The binder covers an exposed strand of its target, along with the loop that follows it, a neighbouring strand and one side of a helix. The target is a heavy-metal-associated domain-containing protein from Acidobacteriota, possibly just one domain of it.

Target sequence: MKAELNISGMHCESCAADIQETLAETAGVSYAQVSYNDRQAIVDFDENTVQQATILKKIQDLGYTATIAGELQSGVGA

Starting 88-residue minibinder: SNYEMPFRFKGKTFTVPVPVRAADLTTDEDDEKIFIVEMELEEGETYRVEIRVRRLPDGRLRFRMKVIRISDGKVVLLNEMKVPADDN

Predicted starting complex, target first:
Amino acid sequence: MKAELNISGMHCESCAADIQETLAETAGVSYAQVSYNDRQAIVDFDENTVQQATILKKIQDLGYTATIAGELQSGVGA
Amino acid sequence: SNYEMPFRFKGKTFTVPVPVRAADLTTDEDDEKIFIVEMELEEGETYRVEIRVRRLPDGRLRFRMKVIRISDGKVVLLNEMKVPADDN
């Protein structure tokens, strides 16, 4: 399953690194991209292992605002 | 062998071939292969794409990518991918 997230509060490269490390170390995540340039994260995850809401909470617990960029379970355009 | 690392930048998908063989990597934390390529990801801007590959204790390959805009040295994108190793 794929989630595209818009992230607010990412003001430096170390911010992107913290988010990327947190996402990549999450069980069930096989791909994690954090774009500082686009203020966006893209995550591929196994929905039987981790929920999208858990991924969002992990980013929020780091101190950032994260919203879903047009993701739906089925029929998401990306 | 046939590993590729995808990434998305400004709405376009790019793929970097990574000519690594899983059999050539031990699980030693210091056994890491580094691949560097320069790519023009948008008109007039060249980026350095650095890919570090390590074999994890569980046997999977971990690919870490850093994309750097050469004009100012800024890291614009970080990526990580973990895949089953093809030892055979």
């Amino acid at each position: 399953m794929k989630a595209e997230l818009n992230i607010s509060g990412m003001h430096c490269e170390s911010c992107a690194a913290d988010i990327q490390e947190t996402l990549a170390e999450t069980a069930g995540v096989s791909y994690a991209q954090v774009s500082y340039n686009d203020r966006q994260a893209i995550v591929d995850f196994d929905e039987n292992t981790v929920q999208q809401a858990t991924i969002l909470k992990k980013i929020q617990d780091l101190g950032y605002t994260a919203t879903i960029a047009g993701e739906l379970q089925s029929g998401v355009g990306a | 062998s046939n590993y590729e690392m995808p990434f998305r930048f400004k709405g376009k998908t790019f793929t970097v071939p990574v000519p690594v063989r899983a059999a050539d990597l031990t699980t030693d934390e210091d056994d890491e292969k580094i691949f560097i390529v320069e790519m023009e990801l948008e008109e007039g801007e060249t980026y350095r794409v650095e890919i570090r590959v390590r074999r994890l204790p569980d046997g999977r390959l971990r690919f870490r990518m850093k994309v750097i805009r050469i004009s100012d040295g800024k890291v614009v994108l970080l990526n990580e991918m973990k895949v089953p190793a093809d030892d055979n």

All structures here are computed, and the binding outcomes are judged from those models rather than measured. The binder's sixth strand pairs backbone to backbone with the target between Ser30 and Asn37, while its first strand lies alongside. Every mutation is in the binder, and each design is compared with its parent, the best design so far.

## Design 1

With tyrosine in place of Phe7, is the binder predicted to hold the target more tightly than the parent does?

Prediction: No, binding is essentially unchanged. Both rings, on the first strand, only graze the target's Tyr31 and Gln33, so the added hydroxyl seems to have little to offer. The parent stays.

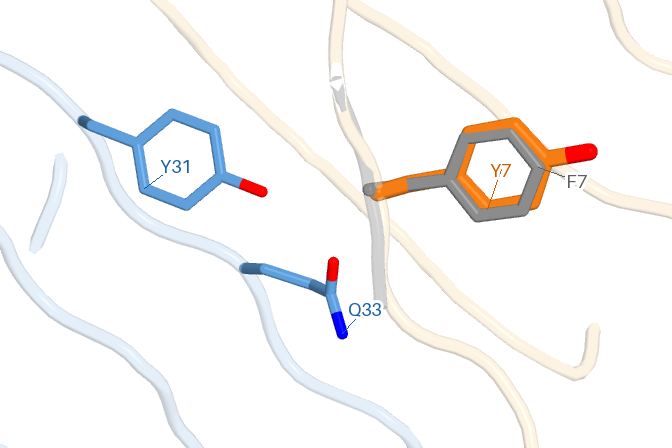
Tyrosine in place of Phe7 near Tyr31 and Gln33, with the old side chain gray, the new one orange and target residues blue. Each close-up shows one of several predicted models, with close polar atoms joined by dashes; the text goes by what most predictions agree on, which may be fewer bonds.

## Design 2

Are aspartate in place of Arg69 and arginine in place of Glu80 likely to make the binder stickier?

Prediction: No, likely far less sticky. In the parent, Arg69 on the fifth strand brushes the target's Asn37, while Glu80 rests on Ala24 and pairs with the Ala32 backbone. The variant cannot be placed reliably on the target, and either charge reversal could be responsible. Neither is kept.

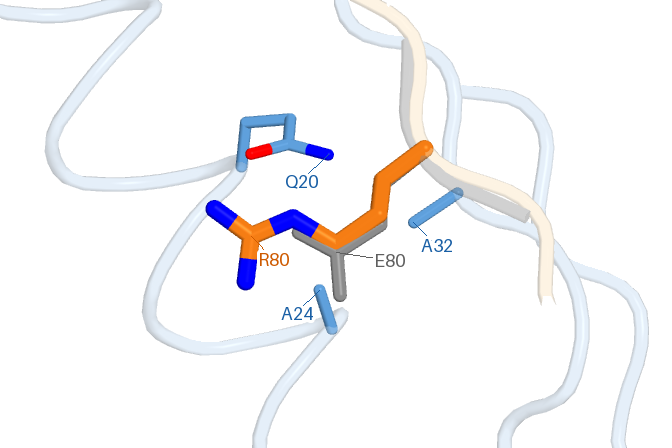
Arginine in place of Glu80, with the target's Gln20, Ala24 and Ala32.

## Design 3

Claim: aspartate in place of Lys74 and phenylalanine in place of Leu77 give a better predicted binder. Agree or disagree?

Prediction: Disagree; it binds far worse. Both positions lie on the sixth strand, Lys74 just reaching the target's Glu13 and Leu77 lying against Gln33 and Ser35. No dependable complex emerges. An acid near Glu13 or an oversized ring could each explain the loss, and both are dropped.

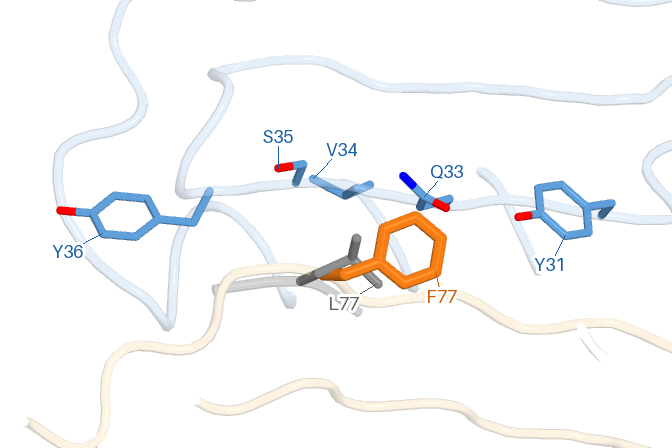
Phenylalanine in place of Leu77, overlaid on the parent's pose, with the target's Tyr31 and Gln33 to Tyr36.

## Design 4

Are isoleucine in place of Thr46 and serine in place of Leu77 expected to increase affinity?

Prediction: No; a large decrease is expected, and the binder's placement becomes uncertain. Thr46, on the fourth strand, has no lasting target contact. Serine may be too small to cover the target's Gln33 and Ser35 as leucine does, though the two mutations cannot be separated. The parent stays.

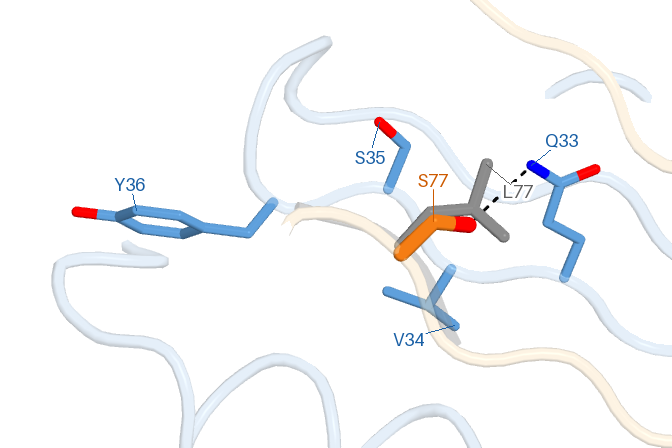
Serine in place of Leu77, with the target's Gln33 to Tyr36.

## Design 5

With serine in place of Phe7 and lysine in place of Arg8, is tighter binding predicted?

Prediction: No; binding is much weaker. Next to the lightly touching Phe7, the parent's Arg8 forms a salt bridge with the target's Glu4, a backbone hydrogen bond with Gln33 and a contact with Ile42. The variant has no trustworthy bound structure to show which mutation matters, and it is discarded.

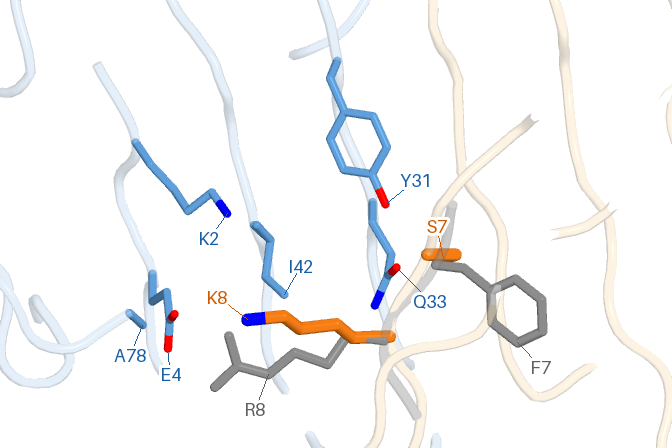
Serine in place of Phe7 and lysine in place of Arg8, overlaid on the parent's pose, near the target's Glu4, Tyr31, Gln33 and Ile42.

## Design 6

Is arginine in place of Lys33 likely to make the binder stickier?

Prediction: No, likely unchanged. This third-strand position keeps its positive charge, and neither side chain consistently reaches the target. Lysine is retained.

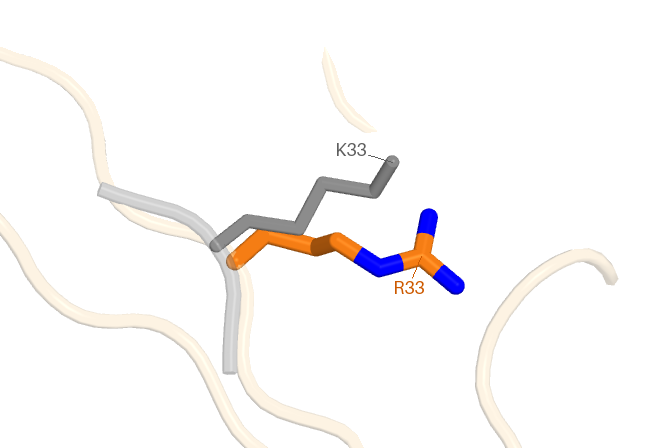
Arginine in place of Lys33, with no target residue close enough to draw.

## Design 7

Claim: phenylalanine in place of Glu38 gives a better predicted binder. Agree or disagree?

Prediction: Disagree; it binds far worse. Neither residue, again on the third strand, stays in touch with the target, so contacts do not explain the result. Trading a charge for an oily ring may disturb the binder's own fold. Glutamate stays.

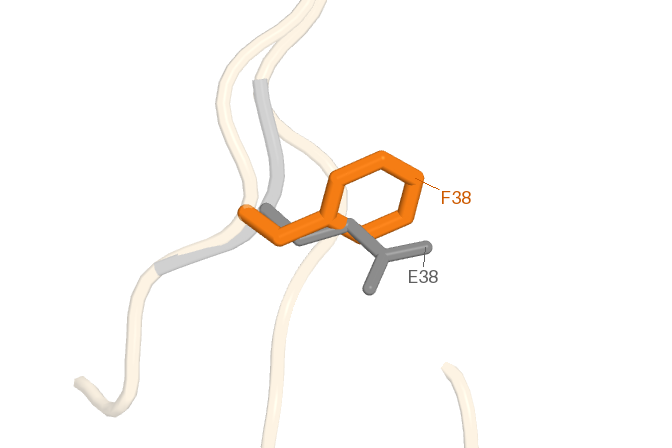
Phenylalanine in place of Glu38, with no target residue close enough to draw.

## Design 8

Is lysine in place of Asn79 expected to increase affinity?

Prediction: No; a large decrease is expected. Asn79, midway along the pairing strand, hydrogen bonds to the target's Tyr31 and nestles against Tyr31 and Gln33. With lysine, the model finds no convincing way to dock, perhaps because a long, charged side chain fits this space poorly. The mutation is dropped.

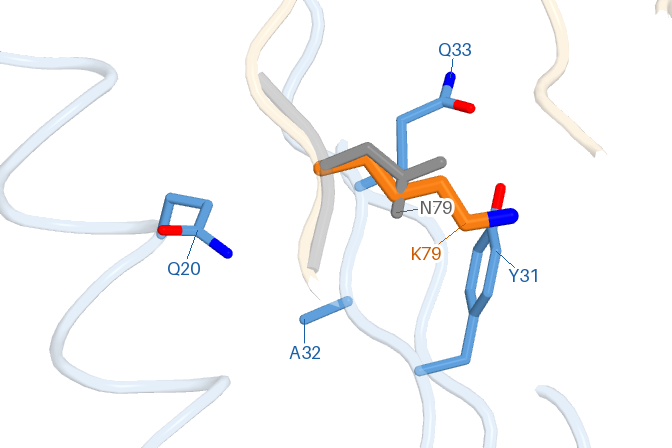
Lysine in place of Asn79, overlaid on the parent's pose, with the target's Gln20, Tyr31, Ala32 and Gln33.

## Design 9

With lysine in place of Arg8, is the binder predicted to bind more tightly?

Prediction: No, binding is about the same. Lysine preserves the salt bridge to the target's Glu4, the backbone bond with Gln33 and the contact with Ile42, so either positive residue appears to serve. This points to serine at position 7, alone or combined with lysine, as the trouble in design 5. Arg8 stays.

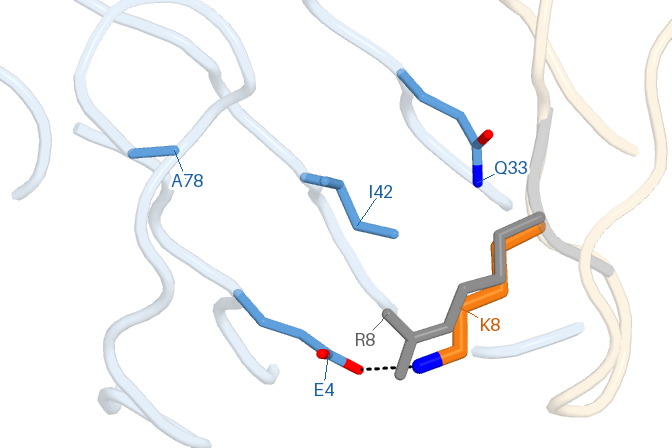
Lysine in place of Arg8, near the target's Glu4, Gln33 and Ile42.

## Design 10

Are glutamine in place of Met81 and leucine in place of Lys82 likely to make the binder stickier?

Prediction: No, likely far less sticky. At the end of the pairing strand, Met81 lies on the target's Tyr31, while Lys82 hydrogen bonds to the Ala24 backbone and pairs with Ser30. The variant's position on the target is unresolved. Glutamine is more polar than methionine and leucine's side chain cannot hydrogen bond, so either might matter. Both are discarded.

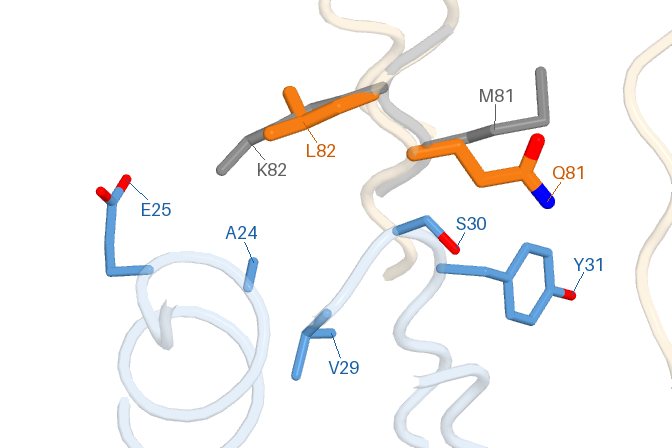
Glutamine in place of Met81 and leucine in place of Lys82, overlaid on the parent's pose, near the target's Ala24, Ser30 and Tyr31.

## Design 11

Claim: asparagine in place of Thr13 and valine in place of Ile34 give a better predicted binder. Agree or disagree?

Prediction: Agree, it binds better. These positions, on the binder's second and third strands, make no steady target contact before or after. The gain may come through the binder's fold, but contacts do not explain it and neither mutation can be credited alone. This design becomes the parent.

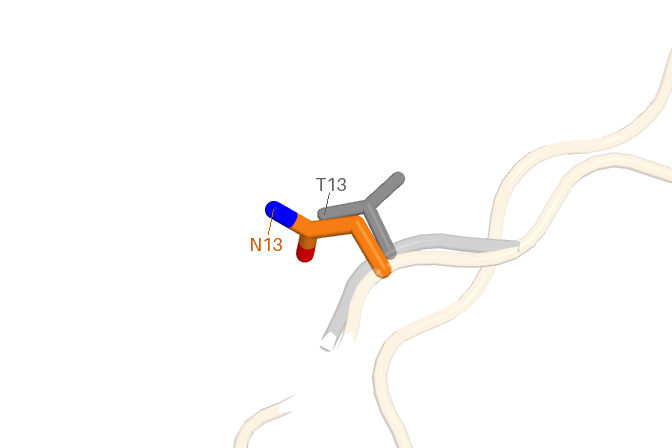
Asparagine in place of Thr13, with no target residue close enough to draw.

## Design 12

Is asparagine in place of Leu78 expected to increase affinity?

Prediction: No; a decrease is expected. Leu78 reaches from the pairing strand to Ala16, Ala17 and Gln20 on the target's helix. Asparagine keeps the backbone pairing with Val34 but loses Ala16, and the binder's Arg8 also loses its salt bridge to Glu4. A small polar amide probably suits this alanine-rich patch poorly. Leucine stays.

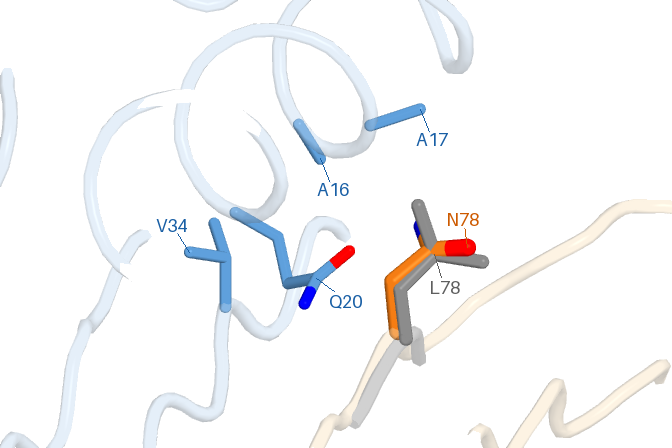
Asparagine in place of Leu78, with the target's Ala16, Ala17, Gln20 and Val34.

## Design 13

With alanine in place of Asn79, is the binder predicted to bind more tightly?

Prediction: Yes, it binds more tightly. Alanine gives up the hydrogen bond to the target's Tyr31 yet still sits against Tyr31 and Gln33. Together with the lysine result, this suggests that a compact fit matters more here than that bond. The new parent carries Ala79 along with Asn13 and Val34.

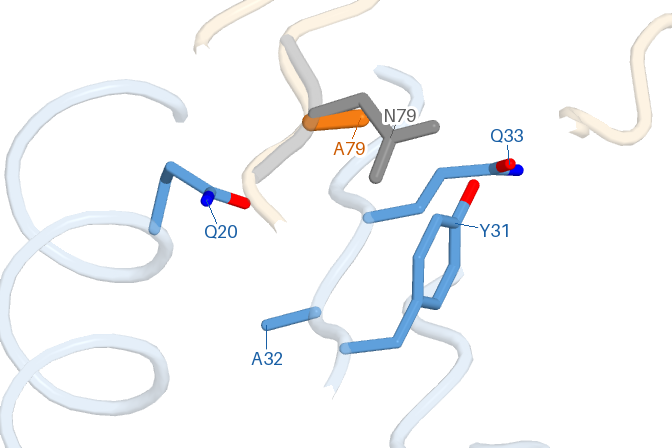
Alanine in place of Asn79, with the target's Gln20, Tyr31, Ala32 and Gln33.

## Design 14

Is valine in place of Glu80 likely to make the binder stickier?

Prediction: No, likely unchanged. Valine keeps the contact with the target's Ala24 and the pairing with Ala32, and it also touches Gln20. Elsewhere, the binder's Arg64 gains a salt bridge to the target's Glu21. The additions bring no clear benefit, and an acid at position 80 appears dispensable. The parent stays.

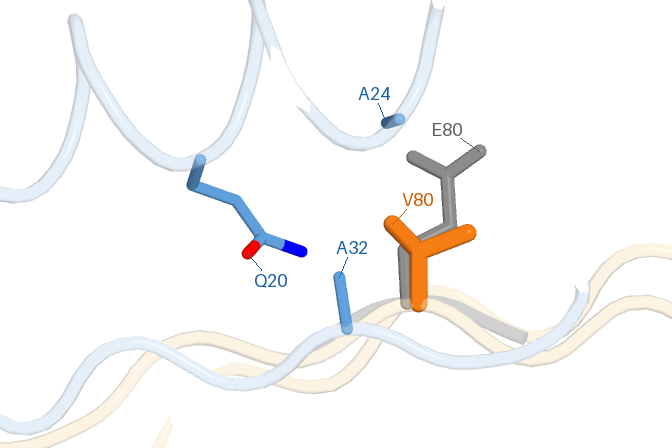
Valine in place of Glu80, with the target's Gln20, Ala24 and Ala32.

## Design 15

Claim: leucine in place of Phe7 gives a better predicted binder. Agree or disagree?

Prediction: Disagree; it is about equal. Leucine skims the target's Tyr31 and Gln33 just as phenylalanine does, suggesting that a sizeable hydrophobic side chain suffices without a ring. Phe7 is retained.

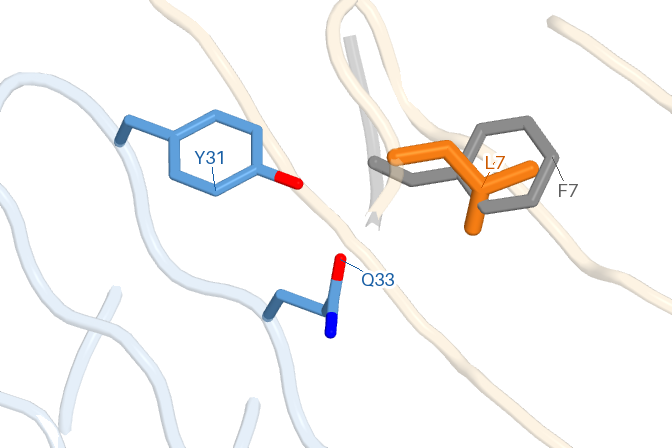
Leucine in place of Phe7, with the target's Tyr31 and Gln33.

## Design 16

Is glutamate in place of Phe7 expected to increase affinity?

Prediction: No; a decrease is expected. The faint contact with the target's Tyr31 and Gln33 persists, and the binder's Lys74 even gains a contact with Tyr36, so the interface offers no clear cause. Since tyrosine and leucine are tolerated while glutamate and possibly serine are not, hydrophobic bulk here may support the binder's own structure. The parent stays.

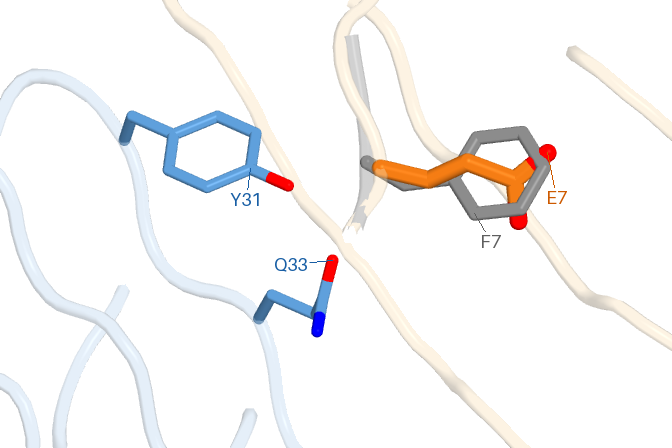
Glutamate in place of Phe7, with the target's Tyr31 and Gln33.

## Design 17

With threonine in place of Phe9 and tyrosine in place of Leu77, is tighter binding predicted?

Prediction: No; binding is much weaker. Threonine loses the hold that Phe9, on the first strand, has on the target's Asn37. Tyrosine touches Ser35 but no longer Gln33, and the binder's Val76 loses its backbone bond to Asn37. This end of the pairing seems to loosen, through either mutation or both. Neither is kept.

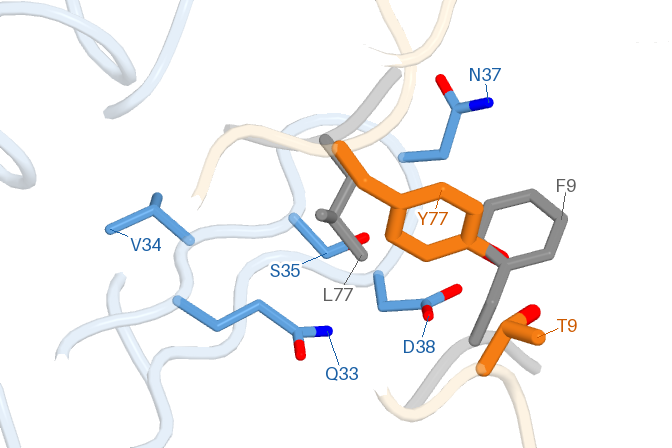
Threonine in place of Phe9 and tyrosine in place of Leu77, near the target's Gln33, Ser35, Asn37 and Asp38.

## Design 18

Is tyrosine in place of Leu78 likely to make the binder stickier?

Prediction: No, likely unchanged. In this parent, leucine touches the target's Ala17 and Gln20 and pairs with Val34. Tyrosine does the same and also reaches Ala16. The helix surface apparently accepts a larger, mostly hydrophobic side chain without rewarding it. Leucine stays.

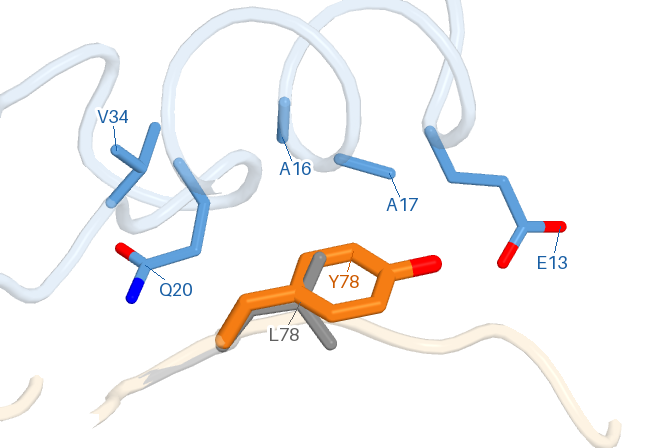
Tyrosine in place of Leu78, with the target's Glu13, Ala16, Ala17, Gln20 and Val34.

## What the target asks of a binder

The best design overall is design 13, with asparagine in place of Thr13, valine in place of Ile34 and alanine in place of Asn79. It is predicted to bind far better than the starting binder, and its interface is modelled with confidence.

Final sequence: SNYEMPFRFKGKNFTVPVPVRAADLTTDEDDEKVFIVEMELEEGETYRVEIRVRRLPDGRLRFRMKVIRISDGKVVLLAEMKVPADDN

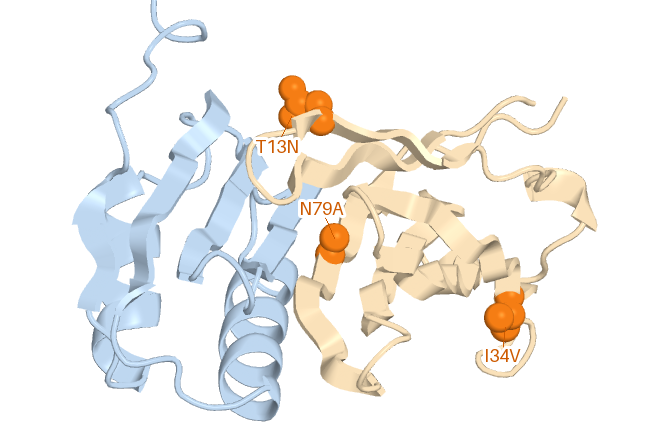
The final complex, target pale blue and binder pale orange, with side chains that differ from the start as orange spheres.

The predictions favor a binder strand whose Val76, Leu78, Glu80 and Lys82 pair through their backbones with the target from Asn37 back to Ser30. Along it, they favor small alanine at 79 against the target's Tyr31 and Gln33, and leucine or tyrosine at 78 against the helix. Position 80 accepts glutamate or valine. Leu77, Met81 and Lys82 are safest kept, although they change only in double mutants.

On the binder's first strand, the models favor a large hydrophobic residue at 7 and arginine or lysine at 8, facing the target's Glu4. Pro6 on the target's Tyr31 and Phe9 on its Asn37 round out this side of the interface.

The predictions argue against lysine at binder position 79, asparagine at 78, glutamate at 7 and phenylalanine at 38. That last result, like the gain from Asn13 and Val34 together, shows that residues away from the target can also shift predicted binding.